A minibinder against an Actinospica anti-sigma factor

The binder covers a mostly helical surface of an anti-sigma factor from Actinospica. Leucine, isoleucine, valine and alanine give this surface a nonpolar patch, accompanied by several acidic side chains and a few basic ones.

Target sequence: MAELIVLADKDYLALARTSAMQVATLLDLPLPEVADLRLAVDEACTSFLVAAPGRRIEPAEVTGAKLRLCYDRYPDRLEVVVRSEAPPMWPAQYEIGWEVLRAAVGQVRADVVDGIGILTLVMPLPN

The binder has 86 residues and meets the target with two helices and neighboring loops.

Starting binder sequence: GYENYTAFLKDIGVKLDIIYDKDTHTFYIYIDGNYDEPIPVPLPPDFTPDDFVRLLENFSFDSKEEARQHLRDLGKVMARRLERRQ

In silico complex, binder last:
């Protein structure tokens, strides 16, 4: 239903946060759930931008790495999928952020396919 | 008991003073020396203060107000979830 693509760089996190608020508002979510979605999207994107201990993440300008956010509404849920090149040890290197994500949206799945991290957030919706 | 920590949001030049209450496992965050407005963030007891400080330093914001709102939201989400488990 909506998609955002930006460089995988901290400078663009504000746009990701704004997209989450706009989608949540379009879906007429209660204000606490708007805040939950914004927090979850922020943490999800940040997980791709944090280096494992002793490592560095190359600038996205050099690698061309992107954050790709896809929002899909279903009758009983909103699914948000965030894709980017997986940093070393992703998602384990972002351990405390995982607990925040699960607290905010209830269900989180992480997969790596051919070096691409795929983080799926599921927010239940009333139907 | 209380422990004190400092974190820096280098992208926007903001200092965070952090007081950790070991008895309640709650972090009190003070933005840019504003000790009149603590932001409480309760966390599960298995998270170390050093891990939390590192997490905070990885956040990126365009402004102090965005940082404040994010930290307030984080604290509220975590408080809500911990209440349900009690």
């Amino acid at each position: 239903m909506a998609e955002l693509i930006v460089l995988a760089d901290k400078d663009y996190l504000a746009l990701a946060r704004t997209s989450a608020m706009q989608v949540a508002t379009l879906l007429d979510l209660p204000l606490p759930e708007v805040a939950d979605l914004r927090l979850a999207v922020d943490e999800a994107c940040t997980s791709f931008l944090v280096a494992a201990p002793g490592r560095r993440i190359e600038p996205a300008e050099v690698t061309g790495a992107k954050l790709r956010l896809c929002y899909d509404r279903y009758p009983d849920r909103l699914e948000v999928v965030v894709r980017s090149e997986a940093p070393p040890m992703w998602p384990a290197q972002y351990e405390i952020g995982w607990e925040v994500l699960r607290a905010a949206v209830g269900q989180v799945r992480a997969d790596v396919v051919d070096g691409i991290g795929i983080l799926t957030l599921v927010m239940p919706l009333p139907n | 008991g209380y422990e004190n920590y400092t974190a820096f949001l280098k992208d926007i030049g903001v200092k965070l003073d952090i007081i950790y209450d070991k008895d309640t496992h709650t972090f009190y965050i003070y933005i840019d020396g504003n000790y009149d407005e603590p932001i409480p963030v309760p966390l599960p007891p298995d998270f170390t203060p050093d891990d939390f400080v590192r997490l905070l330093e990885n956040f990126s914001f365009d402004s102090k107000e965005e940082a404040r709102q994010h930290l307030r939201d984080l604290g509220k989400v975590m408080a809500r979830r911990l209440e349900r488990r009690q």

All structures and outcomes here are computed predictions, untested by experiment. Each round mutates the running best, initially the starting design, and mutations carry forward only when the variant ranks higher. Mutated positions always belong to the binder.

Round 1. L74Q replaces a leucine in the binder's second helix that rests against target Val100. The predicted verdict on this variant is that it destabilizes binding. No reliable bound arrangement emerges, so the glutamine's contacts are unknown. A likely cost is placing a polar amide against a nonpolar surface that cannot replace its hydrogen bonds to water.

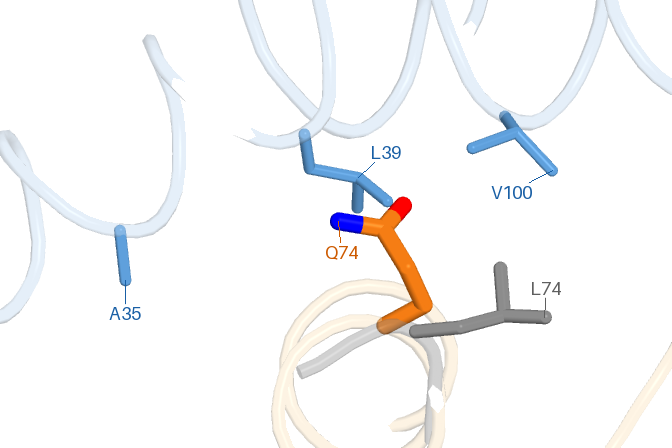
L74Q overlaid on the earlier pose near target Ala35, Leu39 and Val100, with the old side chain gray, the new one orange and target residues blue. In every panel, a dashed line is a polar contact in that particular model; some don't hold up in repeat predictions, and the text doesn't count them.

Round 2. L55H changes a first-helix leucine touching target Tyr94 and Ile96. In the second helix, V77L changes a valine against target Leu39, Ala103 and Ala104, and R81Y an arginine against Ala103. For this variant, we'd expect binding to be far stronger than the starting design's, and it becomes the running best. His55 touches target Ile96 and hydrogen-bonds to Glu43, Leu77 keeps the valine's partners, and Tyr81 lies against target Ala103 and Glu99, hydrogen-bonding to the latter. New polar bonds and fuller packing plausibly contribute, though their shares cannot be separated.

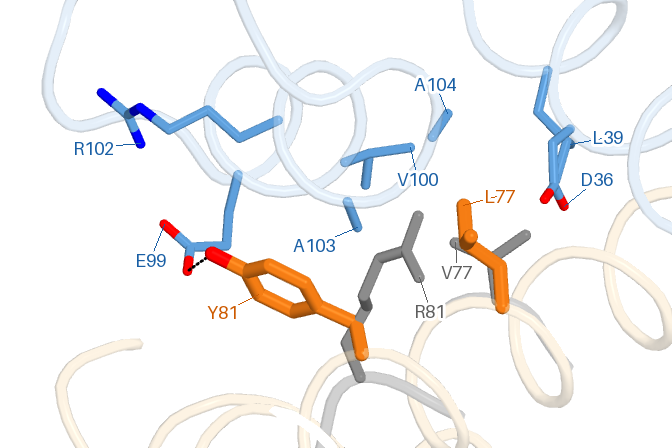
V77L and R81Y beside target Leu39, Glu99, Ala103 and Ala104.

Round 3. H55V removes the histidine that meets target Glu43 and Ile96, while L77V shortens the leucine against target Leu39, Ala103 and Ala104. When this pair is modeled, it appears to impair binding severely. The binder has no dependable placement. Valine cannot make the histidine's hydrogen bond, and it has less reach and helix propensity than leucine, so either mutation could contribute.

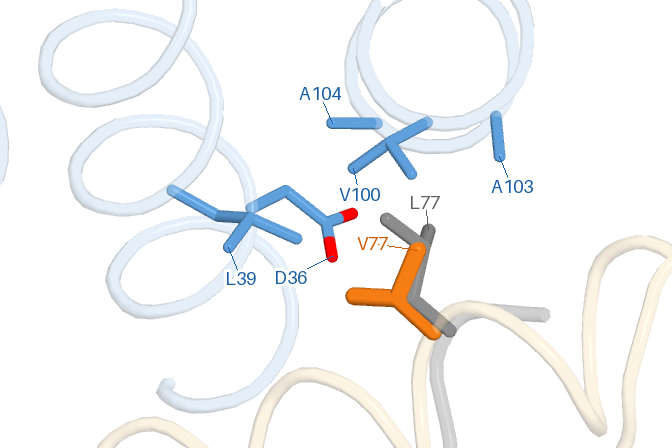
L77V among target Leu39, Val100, Ala103 and Ala104.

Round 4. F52Y adds a hydroxyl to a first-helix ring touching target Ile96, and R80V replaces a second-helix arginine salt-bridged to target Asp36. Together they are a large predicted loss for binding. Tyr52 still touches target Ile96, but Val80 finds no lasting partner, and binder Tyr81 stops packing against target Glu99. The missing salt bridge is a plausible cause, although the hydroxyl may also carry a cost.

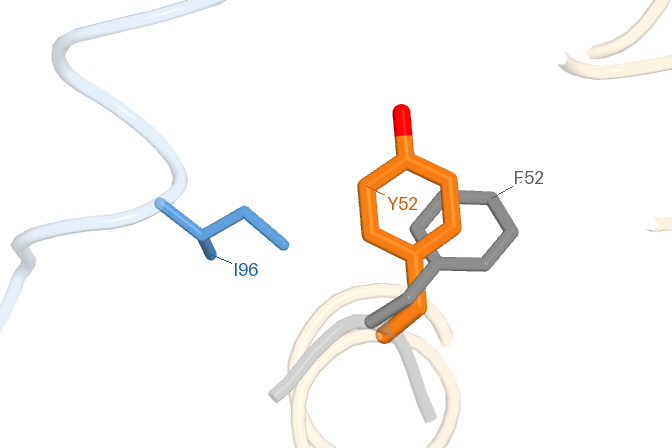
F52Y next to target Ile96.

Round 5. H55A trims the side chain that reaches target Glu43 and Ile96, and L74V shortens the one against target Val100. In the prediction, the pair appears to impair binding greatly. The complex is too uncertain for contacts to be assigned. Shrinking a side chain on each helix may leave the interface underfilled, besides removing a hydrogen bond.

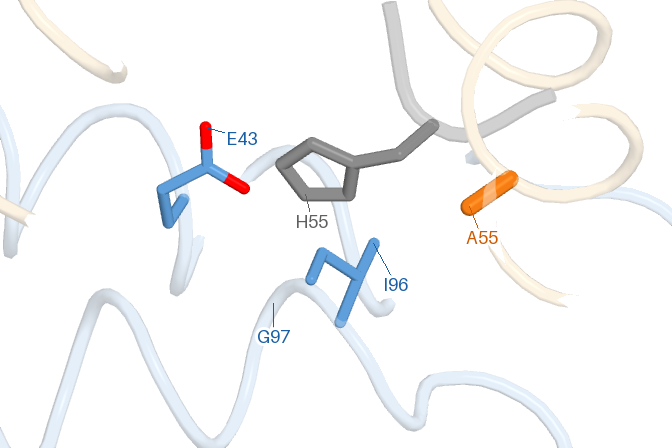
H55A near target Glu43, Ile96 and Gly97.

Round 6. R85Q neutralizes an arginine at the end of the second helix that pairs with target Glu99. The computed verdict is neutral for binding, and the running best stands. Gln85 makes no persistent contact, and binder Phe47 and Met78 lose touch with target Glu99 and Val100, respectively. A salt bridge so near the chain's end may be too mobile or solvated to contribute much.

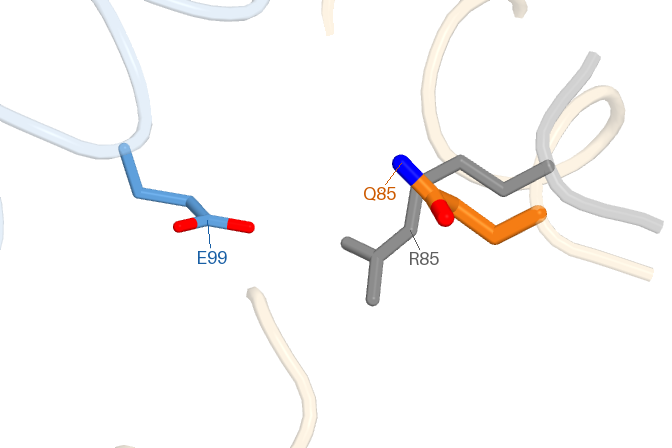
R85Q beside target Glu99.

Round 7. D11L replaces a binder loop aspartate that lies against target Lys10 and pairs with its charge. We'd expect binding on par with the running best's, so the mutation is not kept. Leu11 only grazes the target's own Asp11. Binder Ser60 gains a hydrogen bond to the backbone of target Lys10, while binder Phe59 loses contact with target Asp42. Either these changes offset one another or the salt bridge matters little.

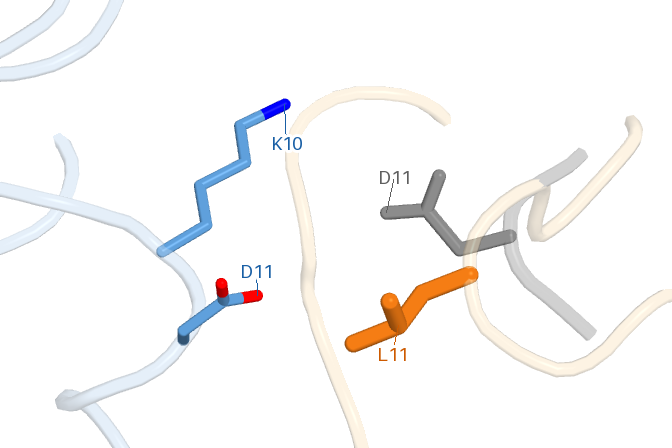
Binder mutation D11L near target Lys10 and Asp11.

Round 8. H55Q substitutes an amide for the ring contacting target Glu43 and Ile96, and L77D replaces the leucine against target Leu39, Ala103 and Ala104. As modeled, the combination appears to weaken binding sharply. No trustworthy docking arrangement results. Burying a carboxylate in a nonpolar patch near target Asp36 is probably costly, but the glutamine's effect is not isolated.

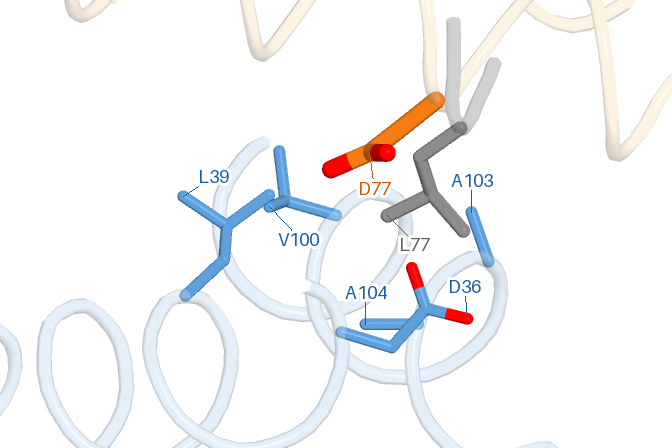
L77D with target Asp36, Leu39, Ala103 and Ala104.

Round 9. H70E, L77R and Y81F all alter the second helix. His70 touches target Leu39 and Asp42, Leu77 covers target Leu39, Ala103 and Ala104, and Tyr81 meets target Ala103 and hydrogen-bonds to Glu99. The set is a large computed loss for binding. The binder's position is unresolved, but chemistry suggests several liabilities: an acid near target Asp42, a charge on the nonpolar patch, and a ring stripped of its bonding hydroxyl.

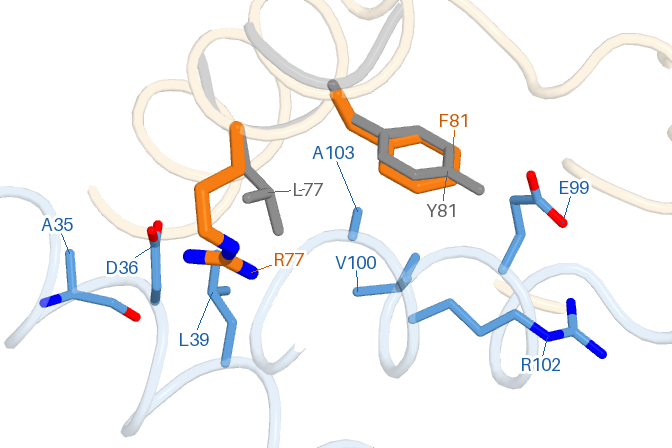
Y81F and L77R overlaid on the earlier pose near target Leu39, Glu99 and Ala103.

Round 10. H55Y enlarges the ring that touches target Ile96 and hydrogen-bonds to Glu43. It appears to have essentially no effect on predicted binding, and histidine stays. Tyr55 preserves both interactions and also leans on target Glu43 and Gly97, while the backbone of binder Phe59 gains a hydrogen bond to target Arg56. Either ring seems able to combine packing with hydrogen-bond donation, and the extra contacts bring no evident benefit.

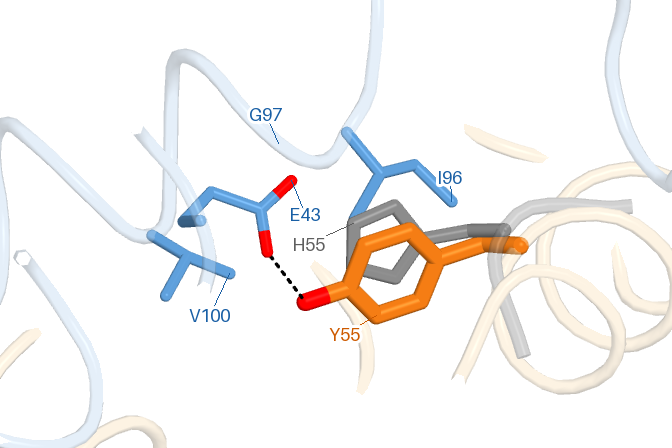
H55Y among target Glu43, Ile96, Gly97 and Val100.

Round 11. K10Y changes a binder loop lysine with no regular target partner, N58Y a first-helix asparagine against target Val50, and R80I the arginine paired with target Asp36. The predicted verdict is strongly destabilizing for binding. Tyr58 reaches target Tyr94 as well as Val50, but Tyr10 and Ile80 make no sustained contact. Binder Asp73 and Met78 also lose their packing against target Leu39 and Val100, respectively. As in round 4, suspicion falls on the lost salt bridge, without proof.

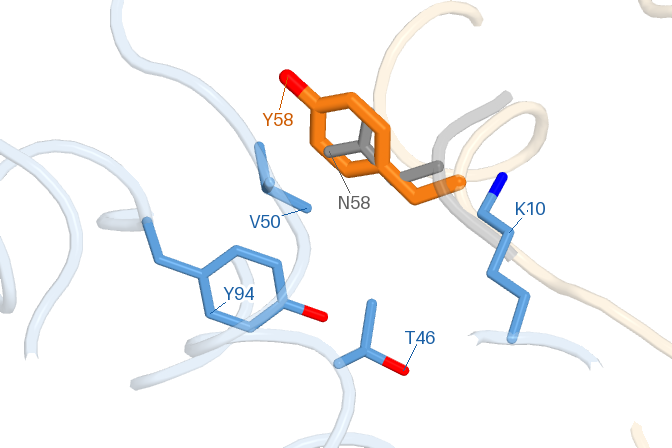
N58Y near target Thr46, Val50 and Tyr94.

Round 12. H55M puts a flexible thioether in place of the ring that engages target Glu43 and Ile96. We'd expect binding to be much weaker than the running best's. Met55 still touches target Ile96 but makes no hydrogen bond, and binder Phe59 loses its contacts with target Asp42 and Glu43. Read alongside the tolerated tyrosine, this suggests that nonpolar packing alone is insufficient at position 55.

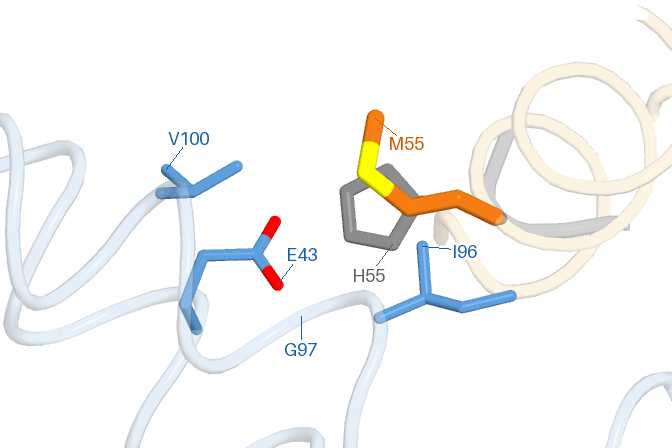
H55M beside target Glu43, Ile96 and Val100.

Round 13. D73Y replaces a second-helix aspartate that touches target Ala35 and Leu39 and pairs with Arg38. R80K and R85Y replace the arginines bridged to target Asp36 and Glu99, respectively. The modeled variant appears to impair binding heavily. Tyr73 lies against target Ala35, Asp36 and Leu39 and hydrogen-bonds to Asp36 and the Pro32 backbone, while Lys80 and Tyr85 hold no steady partners. The new contacts apparently fail to repay the lost salt bridges, and positive charge alone does not preserve the one at position 80 here.

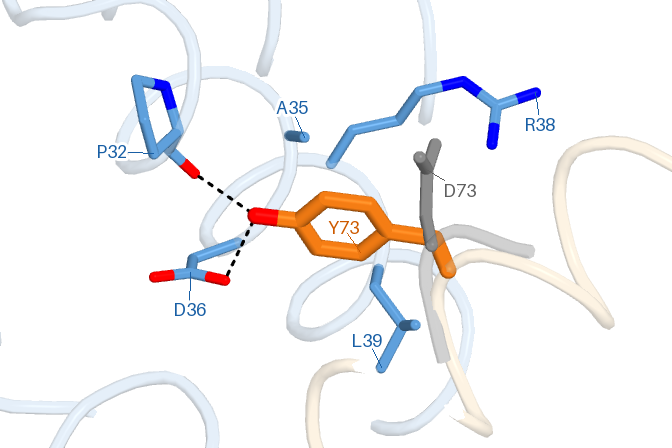
D73Y with target Pro32, Ala35, Asp36, Arg38 and Leu39.

Round 14. F52D replaces the phenylalanine against target Ile96, and E66K reverses the charge of a second-helix glutamate paired with target Arg17. The pair is a major predicted loss for binding. No convincing complex forms in the calculation. Aspartate is a poor partner for isoleucine, and lysine could repel arginine, but this round cannot distinguish the two effects.

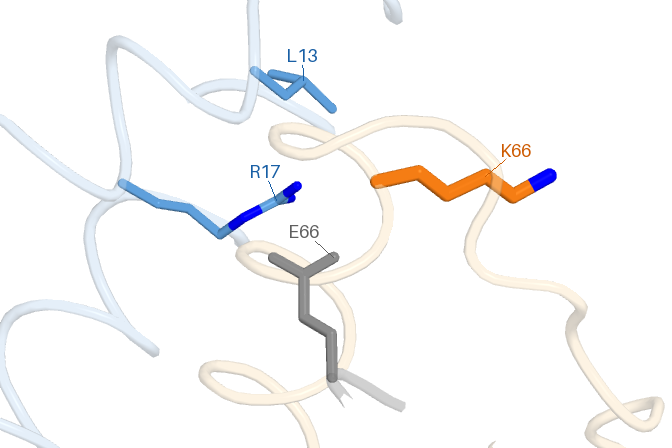
E66K overlaid on the earlier pose near target Leu13 and Arg17.

Round 15. F52L changes the ring against target Ile96, and F59R changes a loop phenylalanine lying on target Asp42 and Glu43. The pair appears to improve computed binding, and both mutations enter the running best. Leu52 still touches target Ile96, now joined by binder Asp51. Arg59 forms salt bridges with target Asp42 and Glu43 and rests against Thr46. A cation probably suits this acidic spot better than a phenyl ring, though the leucine may also help.

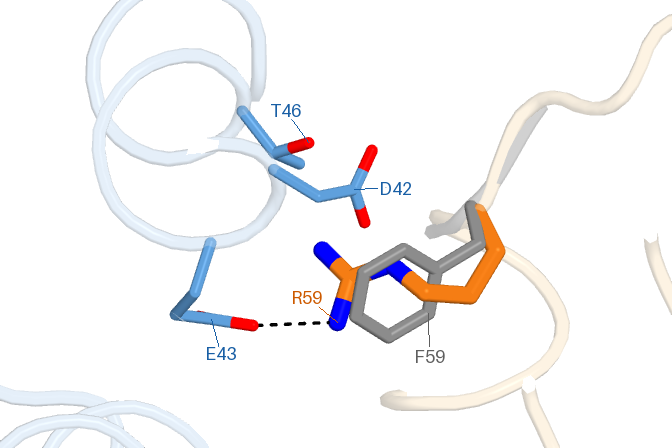
F59R beside target Asp42, Glu43 and Thr46.

Round 16. D46E lengthens a loop aspartate with no stable target contact, and E66R replaces the glutamate paired with target Arg17. The modeled verdict is neutral for binding, and neither is kept. Glu46 sits near the like charge of target Glu99, Arg66 has no lasting partner, and binder Arg84 gains a hydrogen bond to the backbone of target Ala103. The bridge to target Arg17 thus seems dispensable, which points toward F52D as the larger problem in round 14.

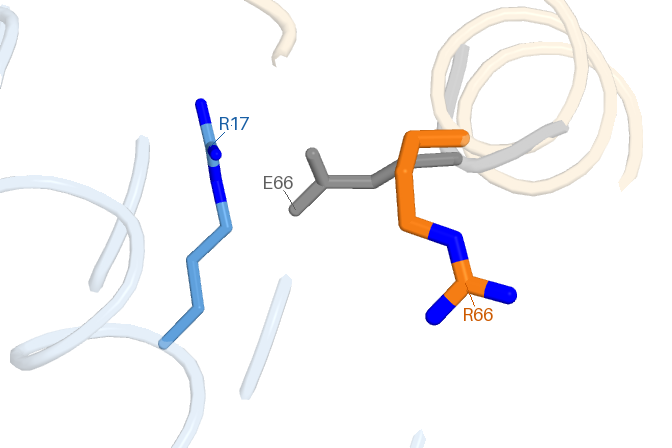
E66R near target Arg17.

Round 17. S60H replaces a loop serine that touches target Lys10 and hydrogen-bonds through its own backbone to target Arg17. We'd expect binding to be stronger than the running best's, and the mutation carries forward. His60 retains both interactions and also reaches target Leu13, so the ring probably helps by covering more nonpolar surface. The bond from binder Arg84 to target Ala103 appears again, although it accompanies no gain in round 16.

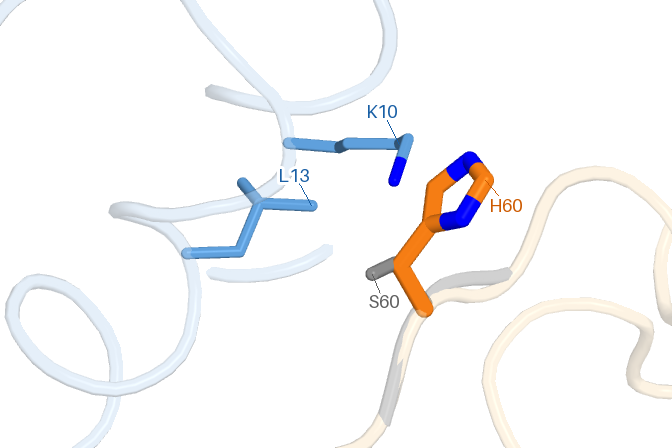
S60H next to target Lys10 and Leu13.

Round 18. R59L replaces the arginine that pairs with target Asp42 and Glu43 and touches Thr46. Modeled alone, it appears to impair binding, and arginine stays. Leu59 merely brushes target Glu43, while binder His70 gains a hydrogen bond to target Asp42. That bond seems not to compensate, supporting a role for charge pairing at position 59.

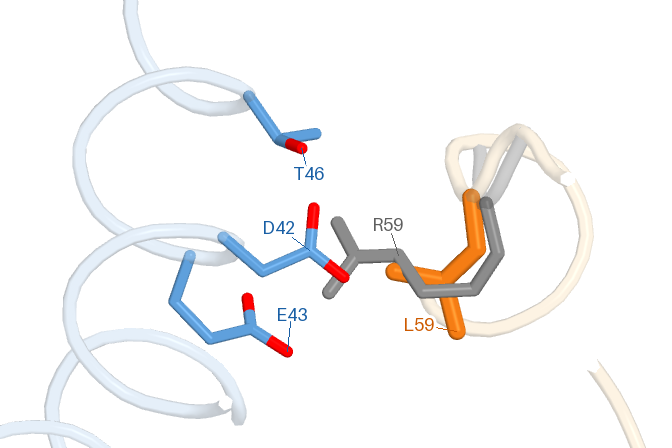
R59L with target Asp42, Glu43 and Thr46.

The best design overall is that of round 17, which carries F52L, L55H, F59R, S60H, V77L and R81Y. Its interface is confidently modeled, and its predicted binding ranks far above the starting design's.

Final binder sequence: GYENYTAFLKDIGVKLDIIYDKDTHTFYIYIDGNYDEPIPVPLPPDFTPDDLVRHLENRHFDSKEEARQHLRDLGKLMARYLERRQ

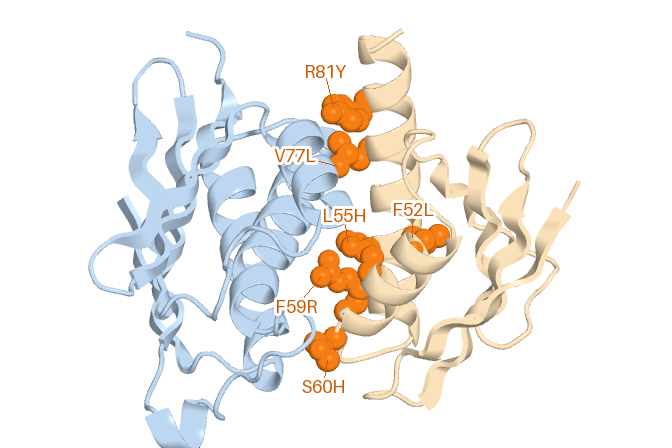
The whole final complex, with the target pale blue, the binder pale orange and side chains that differ from the start as orange spheres.

On the target's nonpolar patch, the predictions favor hydrophobic binder side chains: leucine or phenylalanine at 52 against Ile96, leucine at 74 near Val100, and leucine at 77 over Leu39, Ala103 and Ala104. Where that patch meets acidic residues, they favor rings that can donate hydrogen bonds, namely histidine or tyrosine at 55 and tyrosine at 81. Binder His55 retains only its contact with target Ile96 in the final model, however, and the evidence for 52, 77 and 81 comes from combined mutations.

Around the patch, the predictions favor binder Arg59 against target Asp42 and Glu43, binder His60 against target Lys10 and Leu13, and probably binder Arg80 against target Asp36. Binder His70 and Asp73 are prudent to retain, though neither is varied alone, whereas the salt bridges from binder positions 11, 66 and 85 look replaceable. The changes to avoid are polar or charged groups on the nonpolar patch, shortened leucines at 74 and 77, purely nonpolar side chains at 55 and 59, and loss of the arginine at 80.